# Shaping an antibody against a cupin barrel

The target is a Cupin 2 barrel domain-containing protein from Pseudomonadota.

Target sequence: MKPVTQAGDWLADPGRFHGEWQGGAHGANVCVIVNEIETIGAGPRLHRHPYPETFVVRRGRGLFVVGEERIEAGPGDILVVPADTPHRFENLGPGTLATIDIHENGAFVTEWLE

Starting antibody Fv, numbered sequentially along each chain: VH: DVQLQESGPSLVKPSQTLSLTCSVTGDSVSKNIWSWIRKFPGNRLEYMGYVTNKGRARYNPSLKSRISITRDTSKNQYYLDLNSVTTEDTATYYCANIQLDYWGQGTLVTVSA VL: DIVLTQSPATLSVTPGNSVSLSCRASQSVERRLHWYQQKSHESPRLLIKYASTLESGIPSRFRGRGRGTRFRLSINSVETEDFGMYFCQQSWDIPWTFGGGTKLEIK

Computed backbone of the complex, before any changes:
Amino acid sequence: MKPVTQAGDWLADPGRFHGEWQGGAHGANVCVIVNEIETIGAGPRLHRHPYPETFVVRRGRGLFVVGEERIEAGPGDILVVPADTPHRFENLGPGTLATIDIHENGAFVTEWLE
Amino acid sequence: DVQLQESGPSLVKPSQTLSLTCSVTGDSVSKNIWSWIRKFPGNRLEYMGYVTNKGRARYNPSLKSRISITRDTSKNQYYLDLNSVTTEDTATYYCANIQLDYWGQGTLVTVSA
Amino acid sequence: DIVLTQSPATLSVTPGNSVSLSCRASQSVERRLHWYQQKSHESPRLLIKYASTLESGIPSRFRGRGRGTRFRLSINSVETEDFGMYFCQQSWDIPWTFGGGTKLEIK
Repeated sequence: MKPVTQAGDWLADPGRFHGEWQGGAHGANVCVIVNEIETIGAGPRLHRHPYPETFVVRRGRGLFVVGEERIEAGPGDILVVPADTPHRFENLGPGTLATIDIHENGAFVTEWLE
Repeated sequence: DVQLQESGPSLVKPSQTLSLTCSVTGDSVSKNIWSWIRKFPGNRLEYMGYVTNKGRARYNPSLKSRISITRDTSKNQYYLDLNSVTTEDTATYYCANIQLDYWGQGTLVTVSA
Repeated sequence: DIVLTQSPATLSVTPGNSVSLSCRASQSVERRLHWYQQKSHESPRLLIKYASTLESGIPSRFRGRGRGTRFRLSINSVETEDFGMYFCQQSWDIPWTFGGGTKLEIK
């Protein structure tokens, strides 16, 4: 098992920092999603996971709905969604929302609520 | 090197509770999410549910009024209880990790009067 | 629930030939679709995870592809140990579901 996964093996588009990496396949207890969300108002529907999820905002502005809290977040902000907590987020604009999403599990487990 | 082993009765009467144990070695029940799956005659697989590293469970809605998945971290085991069984619950029952890359050997449970 | 429809139900093949098995989802599961092999009296064996990632220890003659609602498992140059049942499974939404299976048998 090699410790490195090359960008070309997991990013959806070599010109974008956007993709999903399932750490369980590589001996890790996390999954990593990197997002670049261009469309204002776009983002995942309301959902939850049986594990915590951490978001790092790299660029842009996002609205994160975590349980009953509405949080606007910008570059450098870090958010933690506790296990079993309904959440969604969206790009507030005017530019691209870029995030790194860390799931505390080696496989994705998702329950969609909408 | 994770290993899972199911144990429990091979014959259960209708209306009774089916109770199975999964013994885990090579990993800690308290640190991962663990599954129960069953395979009916005719090769239909059904994901029954899981129990998390915090002890919370989620169940297939088709079973939620009858199913309980629990654990005993001191014994490194987790359990399946299925209430009010009928002959339609006759199946081979498997325990597995959440990734479904480690499975027990399976145990055939027959529900018969 | 997300329904996975596998076709064909049975596939007869002479060893050495190649085959392709289909799995169709009732709604998009993105790439969260996995393939398993199950031989008689054995537990399911994970072959392909997340549509196209080969599980460690699985021969390279197995290949997965697809995204969204349509997926395929290919086996190049089928060997005698490949005969058995093949299932797809989605992990996009709870409850997780399996396809009805394809039986690969000797012609």

All structures here are computed rather than measured, so read every effect on binding as a prediction.

## Around target Pro50 and residues 108 to 112

Where does a variant changing heavy-chain tyrosine 50 to arginine, heavy-chain isoleucine 98 to valine and light-chain tyrosine 50 to leucine stand against the starting design? Far behind in predicted binding, so the start remains the incumbent, the best design so far. Heavy-chain Tyr50 rests against target Pro50 and Val109, and heavy-chain Ile98 also meets that valine. Light-chain Tyr50 lies on target Gln22 and Phe108, hydrogen-bonding to the latter's backbone. The variant cannot be placed reliably, so lost packing is only a plausible cause.

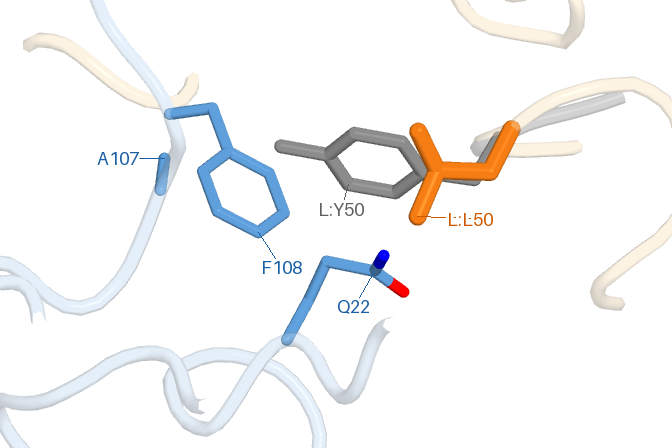
Light-chain tyrosine 50 to leucine, overlaid on the earlier pose near target Gln22 and Phe108, with the old side chain gray, the new one orange and target residues blue. Dashes in these pictures mark polar contacts in a single prediction; the text follows the consensus of the predictions, so the two can differ.

What is the expected effect of light-chain aspartate 93 to tryptophan? It is expected to diminish binding sharply. The aspartate, in CDR-L3, sits against target Trp112 and hydrogen-bonds to its backbone, while the variant finds no dependable binding position. A bulky indole cannot accept hydrogen bonds as a carboxylate does, which may explain the cost of this single substitution.

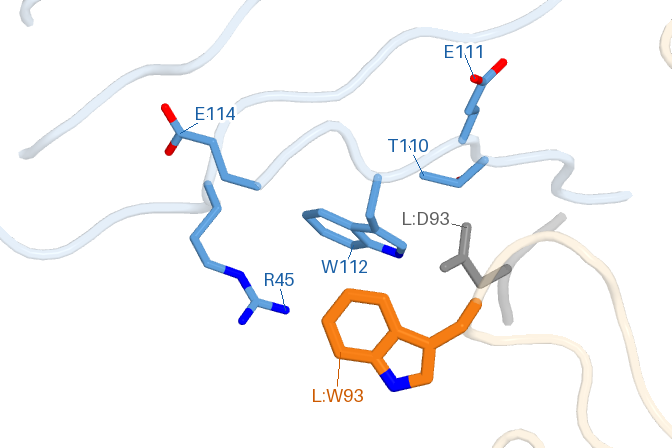
Light-chain aspartate 93 to tryptophan, with target Arg45, Glu111 and Trp112.

What is the likely effect of heavy-chain arginine 56 to glutamine, light-chain arginine 32 to asparagine and light-chain tyrosine 50 to leucine? Likely a large loss in binding. Heavy-chain Arg56 forms a salt bridge with target Asp84. Light-chain Arg32 forms another with target Glu20, while touching target Phe108 and hydrogen-bonding to target Thr110. Neutral amides cannot keep either charge pair, though the new complex is too uncertain to inspect.

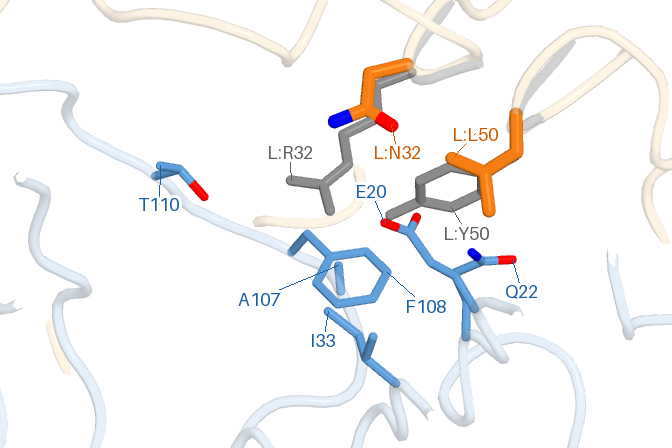
Light-chain arginine 32 to asparagine and tyrosine 50 to leucine, overlaid on the earlier pose near target Glu20, Gln22 and Phe108.

## The heavy-chain loops and their light-chain neighbors

Taken together, are heavy-chain asparagine 32 to lysine, arginine 58 to tryptophan and isoleucine 98 to threonine a help, a hindrance or neither? A predicted help, and all three enter the new incumbent. Heavy-chain Thr98 trades isoleucine's packing on target Val109 for a hydrogen bond to target Asn105, a natural partner for a hydroxyl. Heavy-chain Lys32 grazes target Asn29, where asparagine had no steady contact.

Removing heavy-chain Arg58 gives up salt bridges to target Asp84 and Glu111 but may relieve repulsion from target Arg48; the tryptophan finds no lasting partner. Heavy-chain Gln99 also leaves target Ala107, and light-chain Tyr50 loses its hydrogen bond. No one substitution can claim the gain.

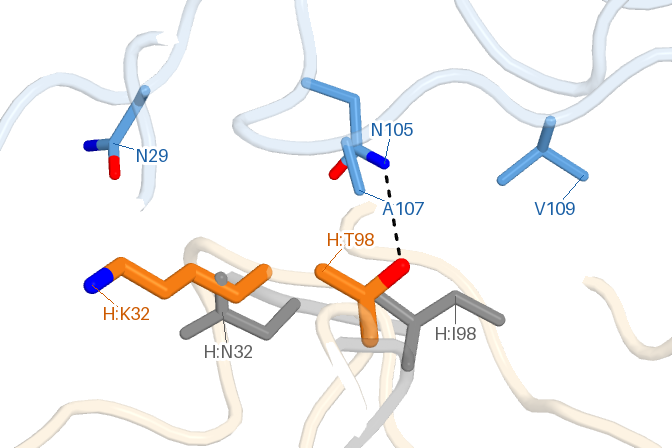
Heavy-chain isoleucine 98 to threonine and asparagine 32 to lysine, with target Asn29, Asn105 and Val109.

Does the antibody gain or lose affinity with heavy-chain tyrosine 50 to threonine, light-chain tyrosine 50 to phenylalanine and light-chain isoleucine 94 to leucine? It loses much of its predicted affinity. The small threonine no longer reaches target Pro50 or Val109, and the phenylalanine keeps target Gln22 but drops Phe108. Light-chain Leu94 packs more broadly along target Val109 to Glu111, and heavy-chain Lys32 and Thr52 settle against the target, but these additions apparently cannot replace the aromatic contacts.

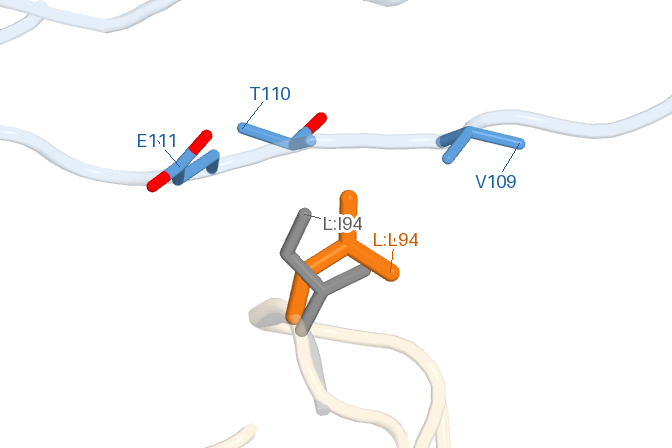
Light-chain isoleucine 94 to leucine, with target Val109, Thr110 and Glu111.

Where does heavy-chain threonine 52 to lysine stand relative to the incumbent? Far behind in modeled binding. The threonine only brushes target Pro50, and the variant has no trustworthy placement. Perhaps a long, charged side chain does not fit here, but the contacts do not settle it.

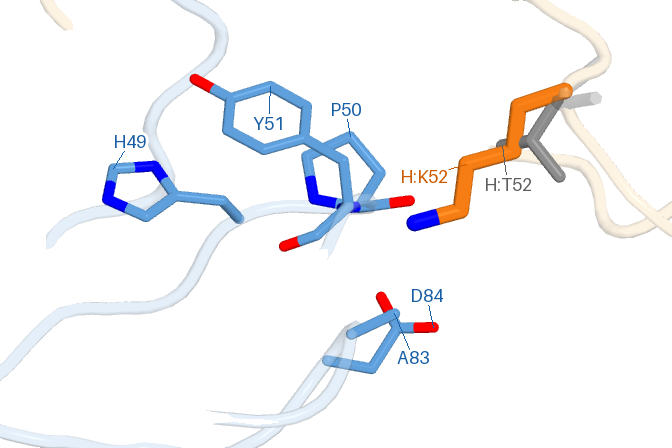
Heavy-chain threonine 52 to lysine, overlaid on the earlier pose near target Pro50, Tyr51 and Asp84.

What should we expect from heavy-chain tyrosine 50 to serine, light-chain tyrosine 50 to lysine and light-chain tryptophan 92 to methionine? Binding is expected to fall steeply. Both tyrosines cover nonpolar target side chains, while light-chain Trp92 lies against target Trp112 and makes a backbone hydrogen bond to it. No convincing complex emerges, possibly because so much aromatic surface disappears at once.

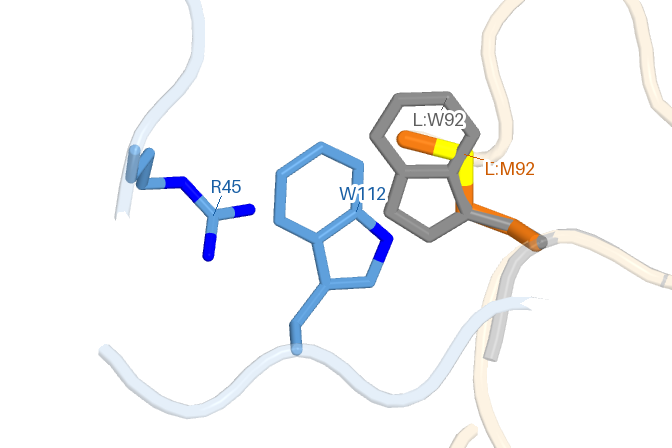
Light-chain tryptophan 92 to methionine, overlaid on the earlier pose near target Arg45 and Trp112.

## Facing target Gly24, Ala25 and Asn105

What is light-chain lysine 49 to glycine likely to do? It likely brings a gain in binding, and the incumbent takes it on. This framework lysine only skims target Ala25, and glycine makes no steady contact, so direct contacts do not explain the gain. Removing bulk and charge may let nearby loops settle differently. In the resulting model, heavy-chain Lys32 hydrogen-bonds to target Asn29, and light-chain Tyr50 no longer holds a steady contact.

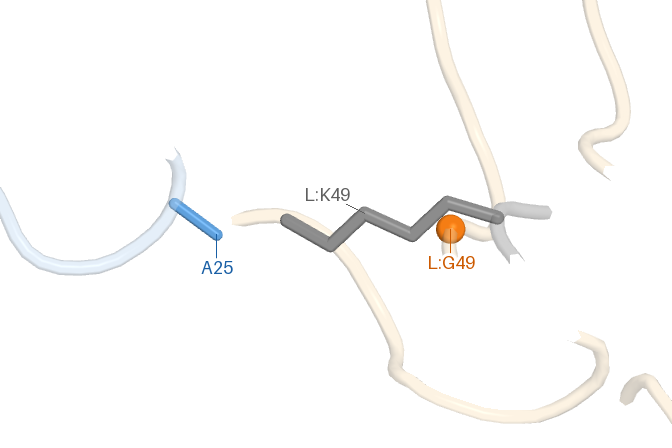
Light-chain lysine 49 to glycine, with target Ala25.

What is your verdict on heavy-chain isoleucine 33 to phenylalanine, heavy-chain glutamine 99 to threonine and light-chain isoleucine 94 to asparagine: help, hindrance or neither? A hindrance to predicted binding. The phenylalanine keeps target Pro50 and Asn105 and adds Tyr51, while heavy-chain position 99 shifts from target Gly24 to Ala107. Light-chain Asn94, however, loses isoleucine's packing on target Glu111 and its backbone bond with target Thr110. The hydrogen bonds from heavy-chain Lys32 and Thr98 vanish too, and these losses seem to outweigh the extra packing.

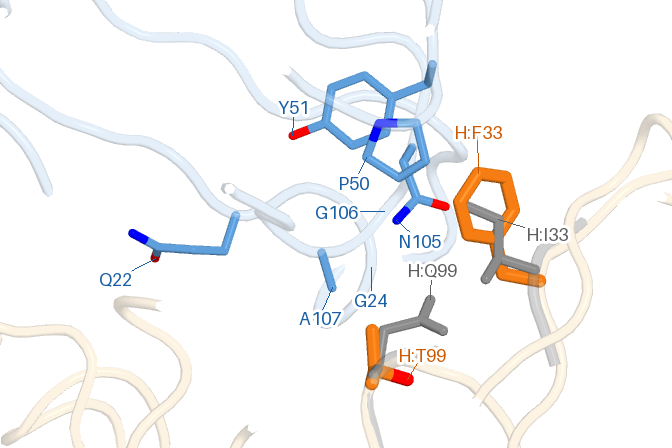
Heavy-chain isoleucine 33 to phenylalanine and glutamine 99 to threonine, with target Gly24, Pro50, Tyr51, Asn105 and Ala107.

Is affinity gained or lost with heavy-chain isoleucine 33 to valine, heavy-chain threonine 98 to isoleucine and light-chain tyrosine 50 to phenylalanine? Computed affinity drops a long way. The shorter valine loses target Pro50 and scarcely reaches Asn105. Heavy-chain Ile98 meets target Ala107 but has no hydroxyl for target Asn105, and heavy-chain Lys32 loses its hydrogen bond. Light-chain Phe50 gains packing on target Gln22 and Phe108, and heavy-chain Arg56 bonds to the backbone of target Pro50, apparently without making up the difference.

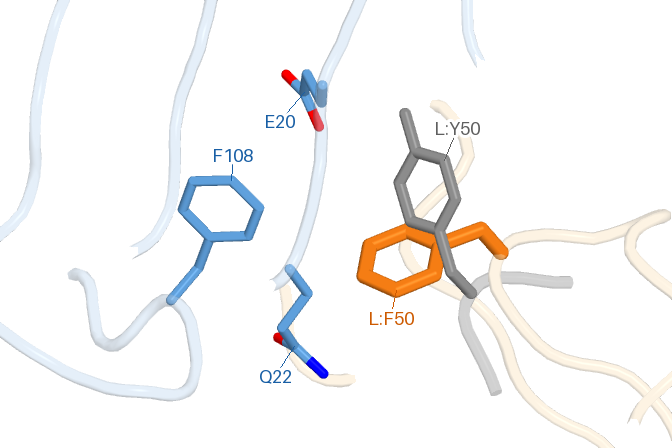
Light-chain tyrosine 50 to phenylalanine, with target Glu20, Gln22 and Phe108.

## CDR-L3 and the salt bridges

Where do heavy-chain tyrosine 50 to glutamine, light-chain arginine 32 to serine and light-chain isoleucine 94 to valine leave the antibody? Far behind the incumbent in predicted binding. This trial removes the ring over target Pro50 and Val109 and the charge paired with target Glu20, and shortens the side chain against target Glu111. With the variant's position unresolved, any of these could contribute.

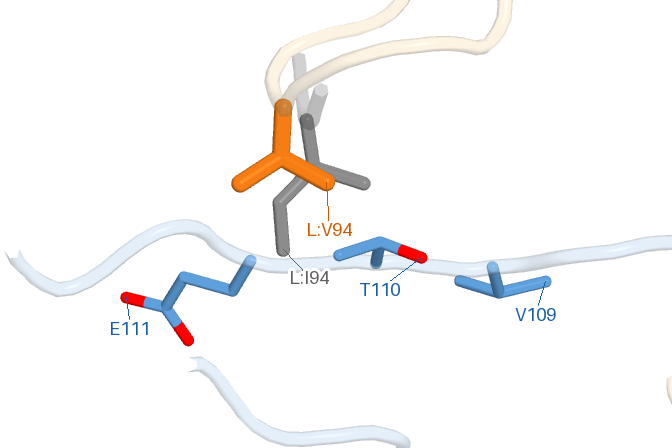
Light-chain isoleucine 94 to valine, overlaid on the earlier pose near target Val109, Thr110 and Glu111.

What effect is expected from heavy-chain arginine 56 to serine, light-chain tryptophan 92 to tyrosine and light-chain isoleucine 94 to leucine? Binding is expected to stay about the same, and the incumbent remains. Serine gives up the salt bridge to target Asp84, and light-chain Glu30 comes near the like-charged target Glu20. Yet light-chain Tyr92 preserves the contacts with target Trp112 and adds a hydrogen bond to target Arg45. Light-chain Leu94 keeps the backbone bond while packing against target Val109 and Thr110. Gains and losses may roughly cancel.

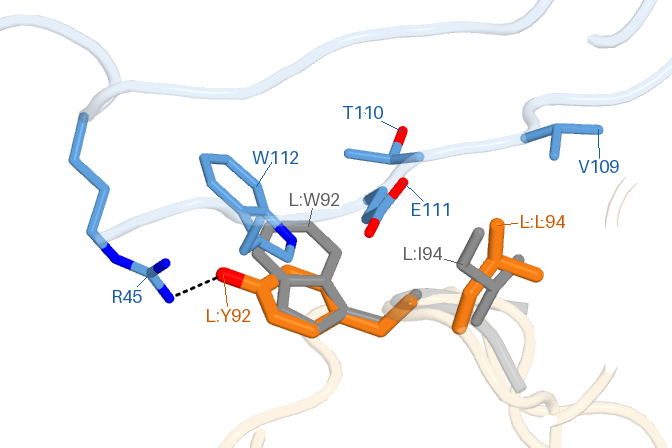
Light-chain isoleucine 94 to leucine and tryptophan 92 to tyrosine, with target Arg45, Val109, Thr110 and Trp112.

What is the likely result of heavy-chain arginine 56 to tyrosine, heavy-chain glutamine 99 to serine and light-chain isoleucine 94 to histidine? Likely a large loss in binding. The histidine still meets target Glu111 and bonds to the backbone of target Thr110, but the backbone-to-backbone pairing is gone. So are the salt bridge to target Asp84, the packing on target Gly24 and heavy-chain Thr98's bond to target Asn105. Because the previous trial tolerates losing that salt bridge, the combined losses are a more plausible cause.

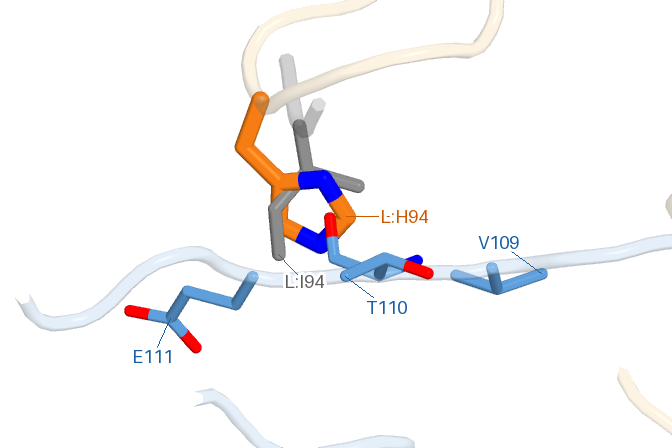
Light-chain isoleucine 94 to histidine, with target Val109, Thr110 and Glu111.

Do heavy-chain aspartate 101 to tyrosine, light-chain aspartate 93 to arginine and light-chain isoleucine 94 to leucine help, hinder or do neither? They are predicted to hinder binding. Light-chain Arg93 still lies against target Trp112, but loses the hydrogen bond and brings positive charge near target Arg45, which probably repels it. Light-chain Leu94 makes only glancing contact here and lacks the backbone bond. Heavy-chain position 101 has no steady target partner in either form, while light-chain Tyr50 regains its bond to target Phe108.

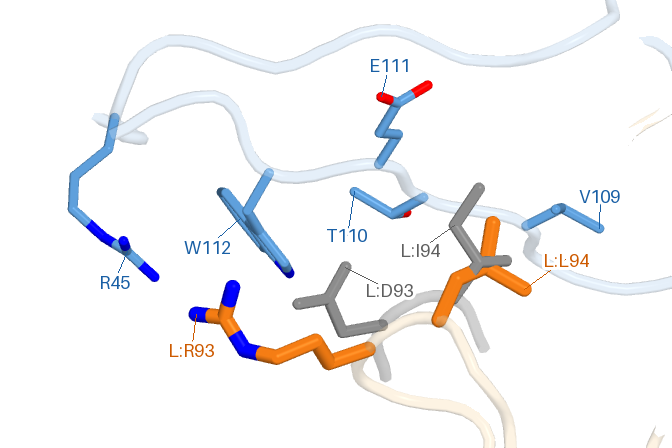
Light-chain aspartate 93 to arginine and isoleucine 94 to leucine, with target Arg45, Thr110 and Trp112.

Does affinity rise or fall with heavy-chain tyrosine 50 to arginine, heavy-chain arginine 56 to glycine and light-chain aspartate 93 to phenylalanine? Predicted affinity falls greatly. The variant lacks the ring on target Pro50 and Val109, the partner for target Asp84 and the carboxylate bonded to target Trp112. No reliable arrangement emerges to show which matters most.

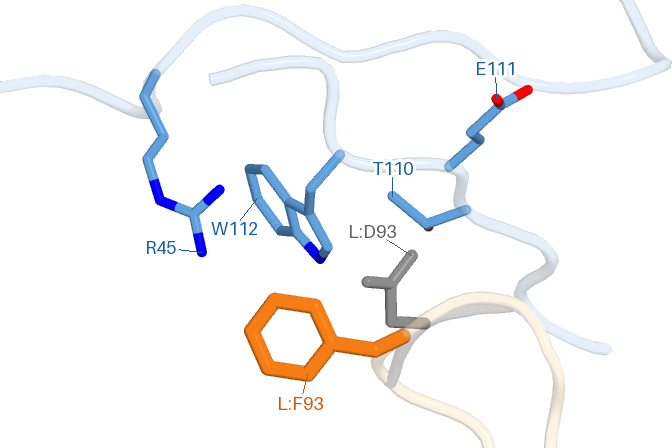
Light-chain aspartate 93 to phenylalanine, overlaid on the earlier pose near target Arg45 and Trp112.

## The whole interface

The best design carries heavy-chain asparagine 32 to lysine, arginine 58 to tryptophan and isoleucine 98 to threonine, plus light-chain lysine 49 to glycine. It is predicted to bind far better than the start, with a confidently modeled interface.

Its sequence: VH: DVQLQESGPSLVKPSQTLSLTCSVTGDSVSKKIWSWIRKFPGNRLEYMGYVTNKGRAWYNPSLKSRISITRDTSKNQYYLDLNSVTTEDTATYYCANTQLDYWGQGTLVTVSA VL: DIVLTQSPATLSVTPGNSVSLSCRASQSVERRLHWYQQKSHESPRLLIGYASTLESGIPSRFRGRGRGTRFRLSINSVETEDFGMYFCQQSWDIPWTFGGGTKLEIK

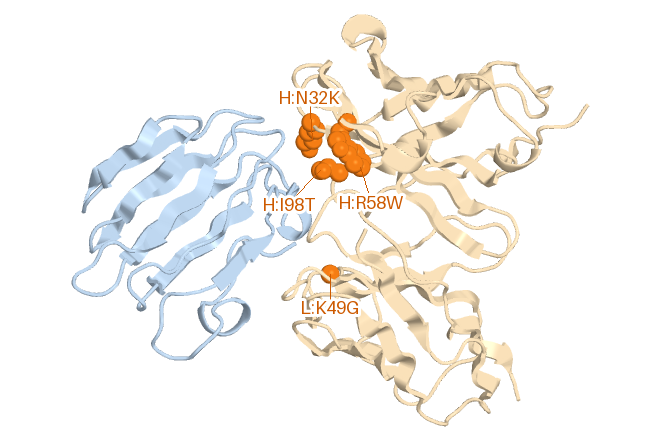
The final complex, with the target pale blue, the binder pale orange and side chains that differ from the start as orange spheres.

The predictions favor a binder that grips target residues 108 to 112 through both packing and backbone hydrogen bonds. On the light chain, that means an aromatic at 92 and aspartate at 93 against target Trp112, an aliphatic residue such as isoleucine at 94 beside target Thr110, and Trp96 on target Val109. Light-chain Arg32 pairs with target Glu20, and glycine is preferred to lysine at light-chain 49.

On the heavy chain, they favor Tyr50 and Ile33 around target Pro50, with Lys32 and Thr98 as polar partners for target Asn29 and Asn105, and Gln99 against target Gly24. Heavy-chain Arg56 pairs with target Asp84, though it appears replaceable alongside other changes.

Most of these preferences come from grouped substitutions. The clearest things to avoid, each tested alone, are tryptophan at light-chain 93 and lysine at heavy-chain 52. The predictions also disfavor every variant that removes the heavy-chain Tyr50 ring, and suggest keeping positive charge away from target Arg45.